The starting design is an 89-residue helical minibinder that lays its first helix against the target, the medium/long-chain acyl-CoA thioesterase YigI from Myxococcota. All structures and binding effects described here are inferred by computation, not observed in experiments.

Target sequence: MQSKDVAPEFAGLARFMEAGIPFNAMLGVHVDRLVRGECVLRIPWNDRLIGDPTRPAVHGGVISMLADTSGGAVCFSMLDNRDDRVSTVDLRVDYLRPGPSQDLLCRAKVIRMGNKVAVTRMEVFAHALPAAGEEGEPIATAQAVYNVVRRSE

Starting design: DDDDDDDDRRLIRAFQFEAFYVEAVLARYGRRAADDGDDDAEDELEAALRQLERKAEEVLRRLPGNPRAQARVRRELRSLKLRAYLRRQ

This is the structural model for those sequences.
Amino acid sequence: MQSKDVAPEFAGLARFMEAGIPFNAMLGVHVDRLVRGECVLRIPWNDRLIGDPTRPAVHGGVISMLADTSGGAVCFSMLDNRDDRVSTVDLRVDYLRPGPSQDLLCRAKVIRMGNKVAVTRMEVFAHALPAAGEEGEPIATAQAVYNVVRRSE
Amino acid sequence: DDDDDDDDRRLIRAFQFEAFYVEAVLARYGRRAADDGDDDAEDELEAALRQLERKAEEVLRRLPGNPRAQARVRRELRSLKLRAYLRRQ
């Protein structure tokens, strides 16, 4: 059983990320941490995540998906109105090492939250996050740009 | 002081994300109920609505000096409950 560190005001957002988004639910996405501007999401390992069966290695699209949805989650954590929306404009992923047959974790942070544009940074790790204060060796890093649509009326 | 205003904002935000989750469940409710014929979709909606109601009651109880927030919470809760009722028809 994994610890959860979800700020009380984000309990509903965490449920949305885990169960409200059908694709996330299909992949078993868990919210390990969610506070304003920061999150850690996890996909538990299963064999359907394999992309290259000869190595084997995780499908790069799973890594991209996890990075993207983690960036979206931290963007949502910066919003105050439930009718506001976030959609991805650009996602850049640097695949640094093959993804092993282990749980995947993505640590995401908001870099900039503008009125119409947000920027996030993500680090993807296999198995576990590095110890507190350590950089660790991510299997991928990512940066994303999101369009923010605010509904004030 | 500022801490009280921040606590109020966090409580209202908590309600809004519960409402956000209810909307997601409602969007999927008709498809899931028709597809598998079991009660999981209805159970999810009932649980989501119960949590939304609990959070609404908390806002109304803990923010008595904020009638605009209370009115908004009552209106949004009523709207989502009506939408849930209509989807079950």

Binder Phe17, Phe20, Tyr21 and Ala24 cover a largely nonpolar stretch of the target running from Phe10 to Gly20, with Phe20 also reaching target Phe76. Salt bridges surround this patch: binder Arg9 and Arg13 pair with target Asp80, binder Glu18 with target Arg15, and binder Glu23 and Glu76 with target Arg82. Each trial makes one or more swaps in the template, meaning the best binder so far, and is judged against it.

Trial 1 makes the swap A14R in the first helix, where the small alanine rests against target Glu9. If this swap were made, binding would probably be severely compromised. No reliable bound arrangement emerges. Arginine could in principle pair with the glutamate, but its bulk may be hard to accommodate here.

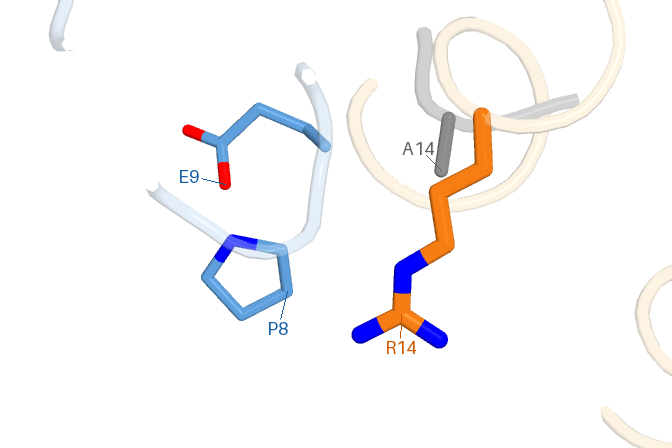
The A14R swap beside target Pro8 and Glu9, with the old side chain in gray, the new one in orange and target residues in blue. Each close-up shows one of several predicted models, with close polar atoms joined by dashes; only those that persist from model to model count as bonds in the text.

Trial 2, R9S/E23S, replaces the binder's salt-bridge partners for target Asp80 and Arg82, respectively. In silico, the pair should not appreciably alter affinity. Ser9 makes no lasting contact, Ser23 only grazes target Arg82, and binder Ala19 slips off that arginine. The bridges may be dispensable because binder Arg13 and Glu76 serve the same target residues.

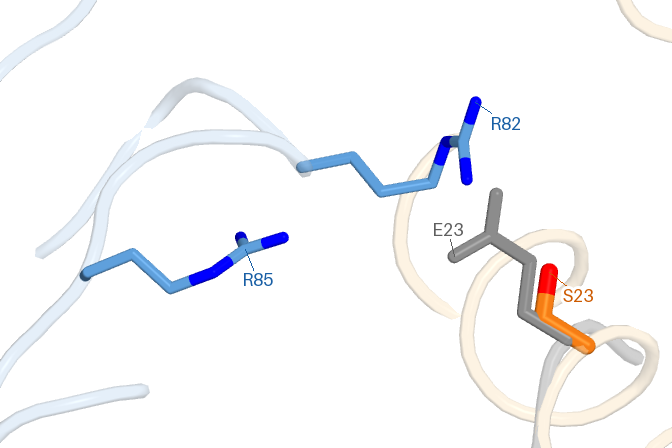
The E23S swap with target Arg82 and Arg85.

Trial 3 is Q16F/E18A/R28K. Binder Gln16 brushes the target's Asp80–Arg82 loop, Glu18 pairs with target Arg15, and Arg28 hydrogen-bonds to the backbone of target Ala19 while leaning on target Pro22. The resulting complex is likely looser than with the template. The new phenylalanine lies against target Arg82 and the lysine keeps the backbone bond, but the Arg15 bridge and Pro22 packing disappear, as does the bridge from binder Arg9. These losses plausibly outweigh the gains, though no single swap can be blamed.

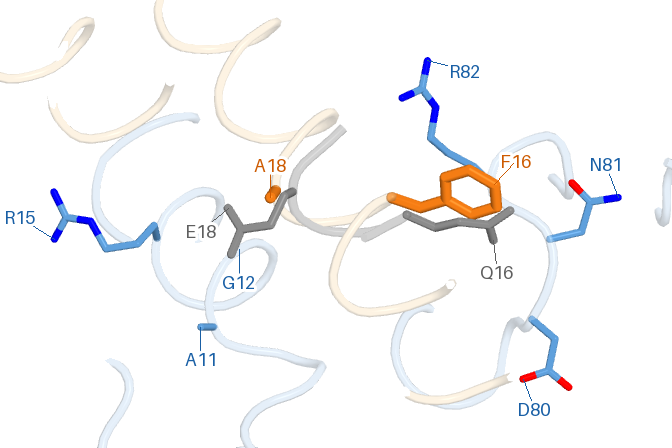
The Q16F and E18A swaps with target Gly12, Arg15, Asp80, Asn81 and Arg82.

Trial 4, Q16E/F17Y/E23R, alters the glutamine by the target loop, the ring lying on target Phe10, Gly12 and Leu13, and a partner of target Arg82. With these swaps in the binder, predicted affinity falls sharply. The binder cannot be placed with confidence. Possible causes are an acid near target Asp80, a hydroxyl in a nonpolar patch and an arginine facing another arginine.

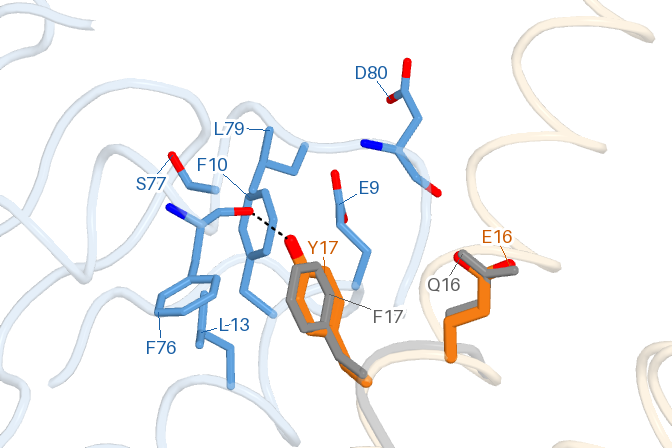
The F17Y and Q16E swaps with target Phe10, Leu13, Phe76 and Asp80.

Trial 5 is R10H/Q16S/A19W. Binder Arg10 rests on target Glu9, Gln16 skims the target loop, and binder Ala19 touches target Arg82. Our model estimates that the combination greatly diminishes binding. It yields no dependable complex. Tryptophan may crowd target Arg82, but its effect cannot be separated from the others.

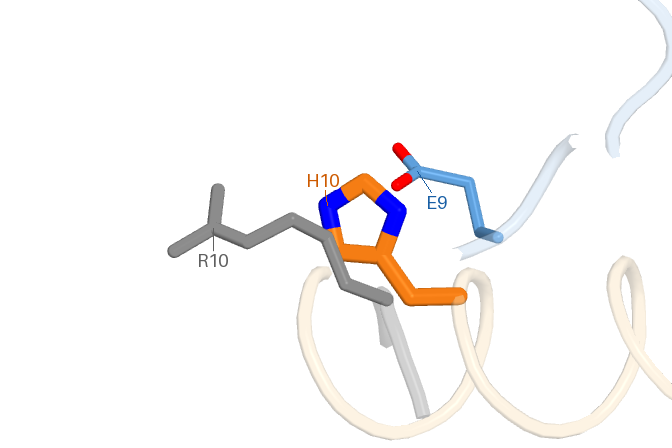
The R10H swap with target Glu9.

Trial 6 places Q51Y in the second helix, where the glutamine has only a glancing contact with target Arg15. Were this swap made, binding would probably be badly weakened. The binder finds no convincing placement. So slight an original contact does not explain this, although a rigid ring might crowd the interface edge.

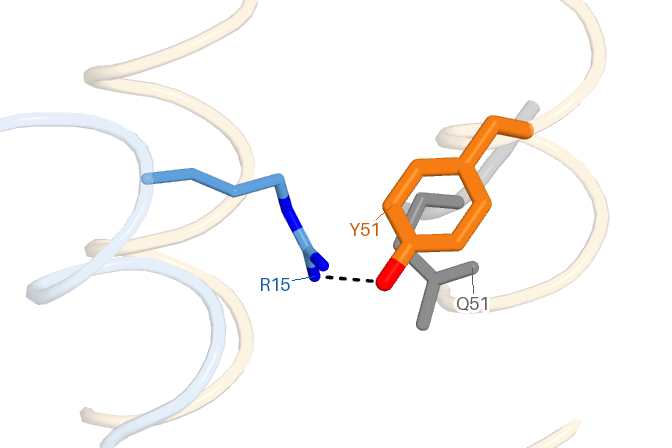
The Q51Y swap with target Arg15.

Trial 7, E23D/E44Q, shortens an acid paired with target Arg82 and neutralizes a second-helix acid that has no stable target contact. In silico, these swaps should raise affinity. Binder Asp23 keeps the bridge, despite lying near the like-charged target Asp83, and Gln44 just reaches target Ala19. Binder Arg9 loses its bridge, and binder Ala19 and Ala24 lose some packing. The contacts offer no clear reason for the gain. Both swaps enter the template.

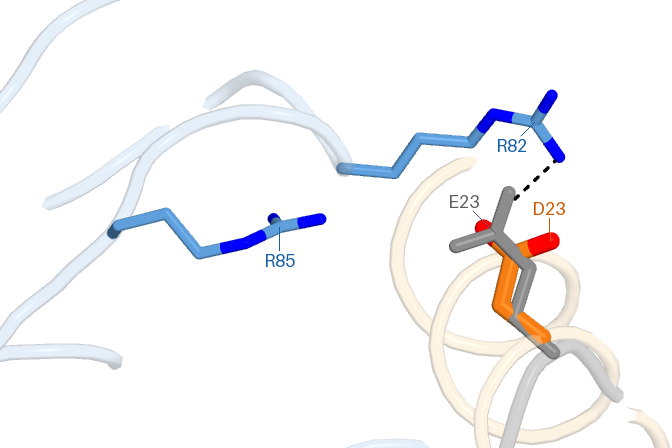
The E23D swap with target Arg82 and Arg85.

Trial 8, Q16M/A19R/E76Q, centers on target Arg82. Binder Gln16 now hydrogen-bonds to its backbone, binder Ala19 grazes it, and Glu76 forms a salt bridge with it. This variant's complex is likely looser than the template's. Methionine packs along the loop without the hydrogen bond, Gln76 disengages, and Arg19 sets a positive charge against target Arg82. Binder Arg72 also loses a hydrogen bond to target Asn81. Less favorable charge around the target arginine is a reasonable explanation.

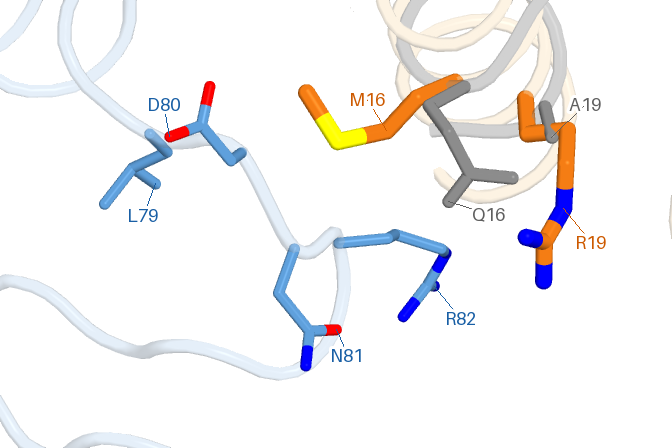
The Q16M and A19R swaps with target Leu79, Asp80, Asn81 and Arg82.

Trial 9, A14D/Y21F, changes the alanine against target Glu9 and the tyrosine spread over target Arg15, Phe16 and Gly20. When both go into the binder, expected affinity drops steeply. No trustworthy complex is obtained. Aspartate could repel target Glu9, and the lost tyrosine hydroxyl may also matter.

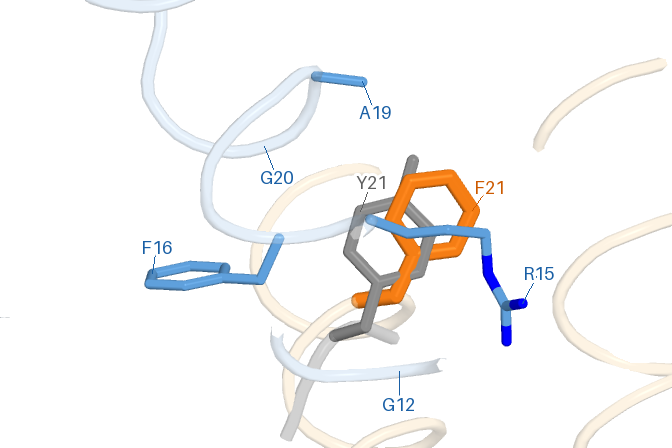
The Y21F swap with target Arg15, Phe16, Ala19 and Gly20.

Trial 10 tests R28N alone, replacing the arginine that bonds to the backbone of target Ala19 and lies on target Pro22. The model estimates that this boosts binding. Asn28 keeps the proline contact and bonds to the backbone of target Gly20 instead, while binder Ala24 settles back onto that glycine. A short amide may let the helix sit more snugly and have less flexibility to lose on binding. The swap is carried forward.

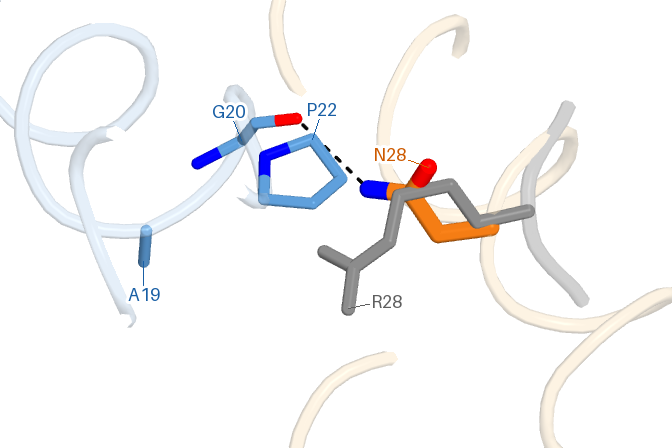
The R28N swap with target Ala19, Gly20 and Pro22.

Trial 11 is A14R/F20L/D39A. Binder Ala14 touches target Glu9, Phe20 contacts target Phe16, Phe76 and Arg82, and Asp39 has no persistent partner. If these swaps were made, binding would probably be about the same. Arg14 now hydrogen-bonds to the backbone of target Pro8 and packs against Pro8 and Glu9. Leu20 keeps target Phe16 and Arg82 but not Phe76, Ala39 remains uninvolved, and binder Gln16 closes on target Asp80 and Asn81. Gains and losses may cancel. The template is unchanged.

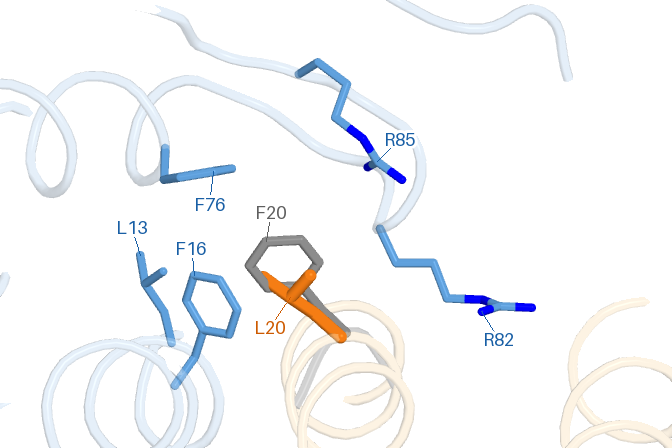
The F20L swap with target Leu13, Phe16, Phe76 and Arg82.

Trial 12 introduces S79E in the third helix, where the serine makes no steady contact with the target. In silico, it should leave affinity essentially unaltered. Glu79 does form a salt bridge with target Arg82, but binder Asp23 and Glu76 already pair with that residue, so another acid may add little. The swap is not retained.

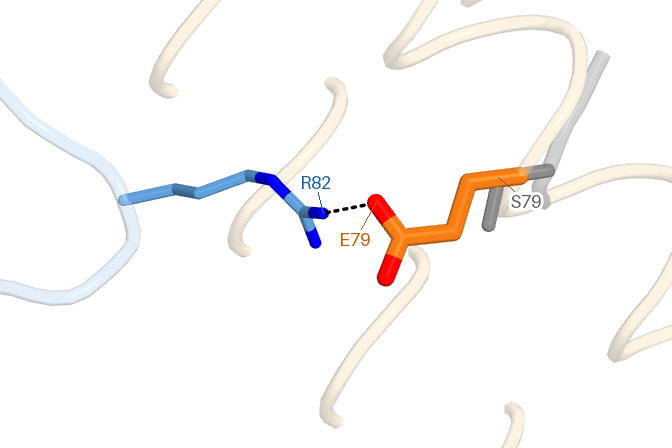
The S79E swap with target Arg82.

Trial 13 is A14E/F20E/Q51L. Binder Ala14 sits against target Glu9, Phe20 against target Phe16, Phe76 and Arg82, and Gln51 now against target Arg15. The complex is likely far looser than with the template. Its geometry cannot be modelled reliably. Glu14 would face a like charge and Glu20 would bring a charge among aromatic rings; either could be costly, and the leucine's role is unresolved.

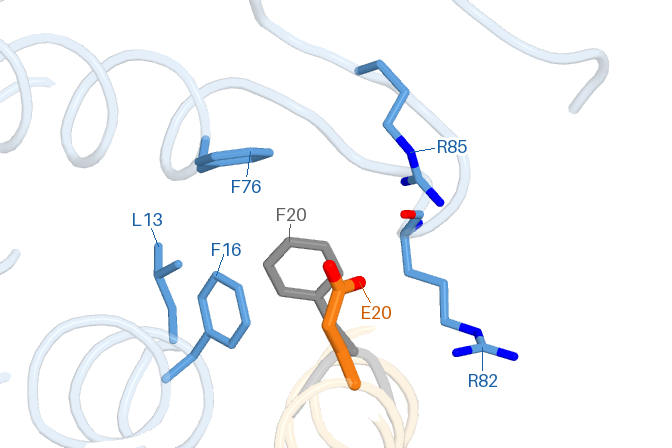
The F20E swap with target Leu13, Phe16, Phe76 and Arg82.

Trial 14 makes the single swap F17L at the ring covering target Phe10, Gly12 and Leu13. With leucine there, predicted affinity falls a long way. Leu17 touches the same residues, so the contacts alone do not account for the loss. A broad, flat ring probably fills the surface over the glycine better than a branched side chain does.

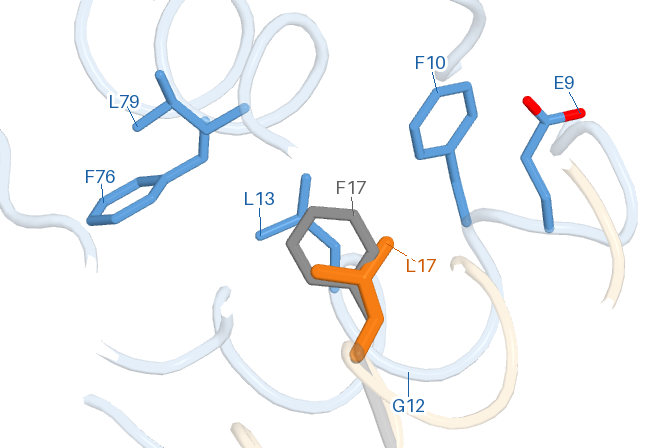
The F17L swap with target Phe10, Gly12, Leu13 and Phe76.

Trial 15, N28Y, replaces the asparagine that engages the target's Gly20 backbone and Pro22. Our model estimates that it diminishes binding. Tyr28 still lies on the proline but makes no backbone hydrogen bond, suggesting that ring packing cannot substitute for a well-placed amide.

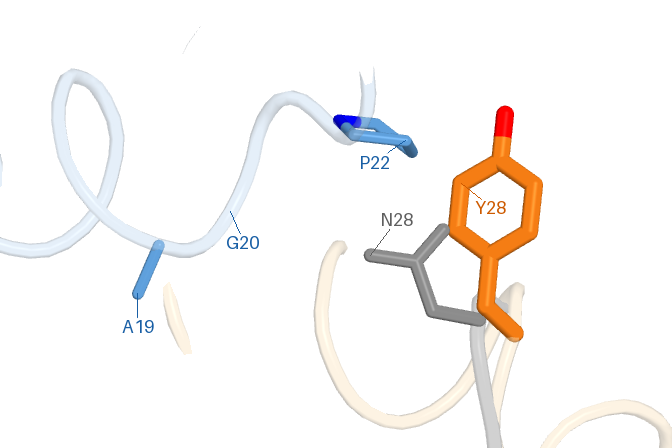
The N28Y swap with target Ala19, Gly20 and Pro22.

Trial 16 returns to A14R alone, at the alanine beside target Glu9, now in the updated template. If it were made, binding would probably be compromised. Arg14 again bonds to the backbone of target Pro8 and packs on Pro8 and Glu9, without a salt bridge, and binder Phe20 gains target Leu13. The extra contacts apparently do not repay the cost of a large side chain. By inference, F20L or D39A offsets that cost in trial 11.

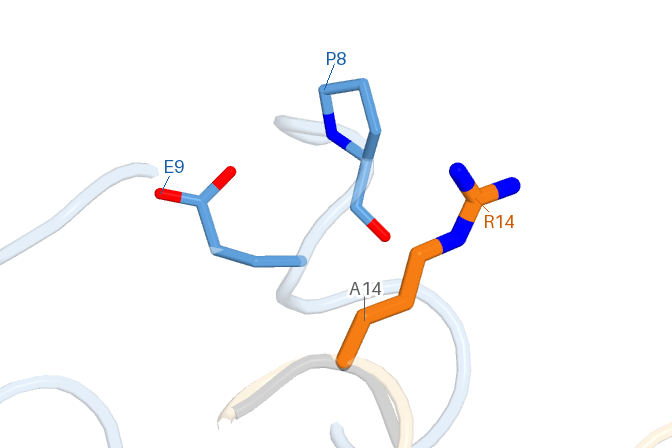
The A14R swap with target Pro8 and Glu9.

Trial 17, A14M/D23P/E76T, changes the alanine on target Glu9 and both acids bridging to target Arg82. In silico, the set should lower affinity considerably. Met14 stays on target Glu9, but Pro23 loses touch and Thr76 merely rests against target Arg82. Binder Gln16 and Gln44 lose their hydrogen bonds to the target backbone, and Asn28 leaves target Pro22. The arginine is left without these acidic partners, and proline may also distort the main binding helix.

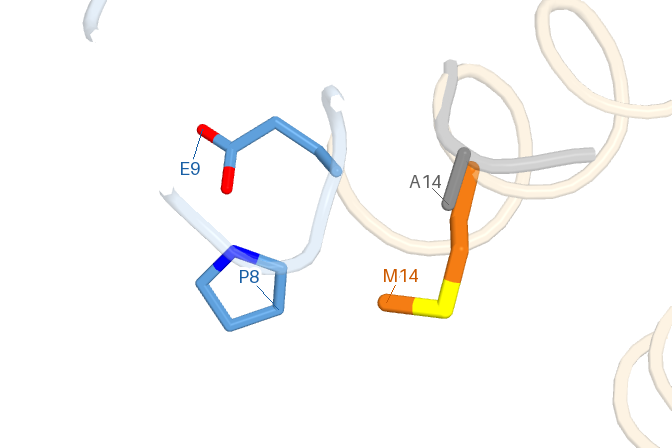
The A14M swap with target Pro8 and Glu9.

Trial 18 is F20L/L26I/S79E. Binder Phe20 contacts target Phe16, Phe76 and Arg82, whereas Leu26 and Ser79 have no lasting target contacts. The complex bearing these swaps is likely tighter than with the template. Leu20 packs only on target Phe16, Ile26 stays clear of the target, and Glu79 bridges to target Arg82. Binder Phe17 gains target Phe76, and Gln16 nestles against target Asp80 and Asn81. The smaller leucine may let its neighbors seat better, but it is never tested alone, and S79E by itself is predicted to be neutral. All three swaps are kept.

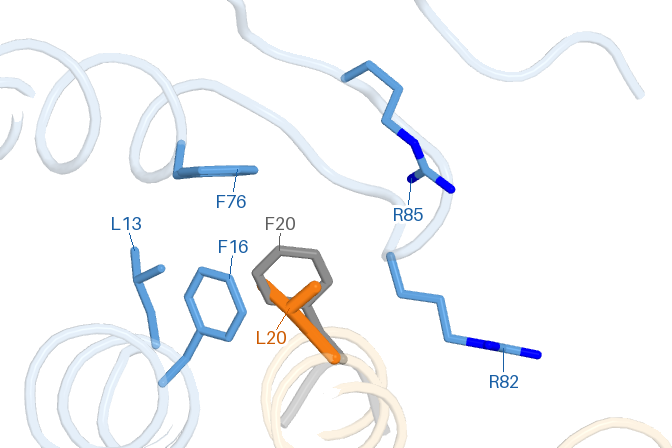
The F20L swap with target Leu13, Phe16, Phe76 and Arg82.

The best design overall is that of trial 18, which carries F20L/E23D/L26I/R28N/E44Q/S79E. It is predicted to bind far better than the starting design, with a confidently modelled interface.

Final design: DDDDDDDDRRLIRAFQFEALYVDAVIANYGRRAADDGDDDAEDQLEAALRQLERKAEEVLRRLPGNPRAQARVRRELRELKLRAYLRRQ

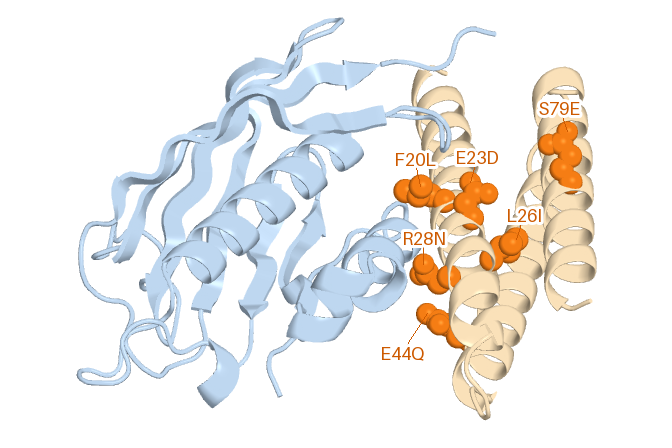
The whole final complex, with the target in pale blue, the binder in pale orange and side chains that differ from the start as orange spheres.

The predictions favor a binder helix that fits closely over the target's nonpolar patch. Binder position 17 is best served by phenylalanine, covering target Phe10, Gly12, Leu13 and Phe76. Position 20 suits a hydrophobic side chain against target Phe16, and leucine suffices. Tyr21 and Ala24 complete the patch, though neither is tested alone. At the edges, the predictions favor alanine at position 14 and a short amide at position 28 that can bond to the backbone of target Gly20. Binder Gln16 and Gln44 also bond to the target backbone, and Glu18 pairs with target Arg15, although their separate contributions are unknown.

Target Arg82 appears to want acidic company, supplied by binder positions 23, 76 and 79, but an individual bridge can be lost or added with little predicted effect. The clearest swaps to avoid are arginine at binder position 14, leucine at 17, and tyrosine at 28 or 51. On weaker evidence from combined swaps, the predictions also disfavor acids at 14 or 20, positive charges facing target Arg82, and proline within the binding helix.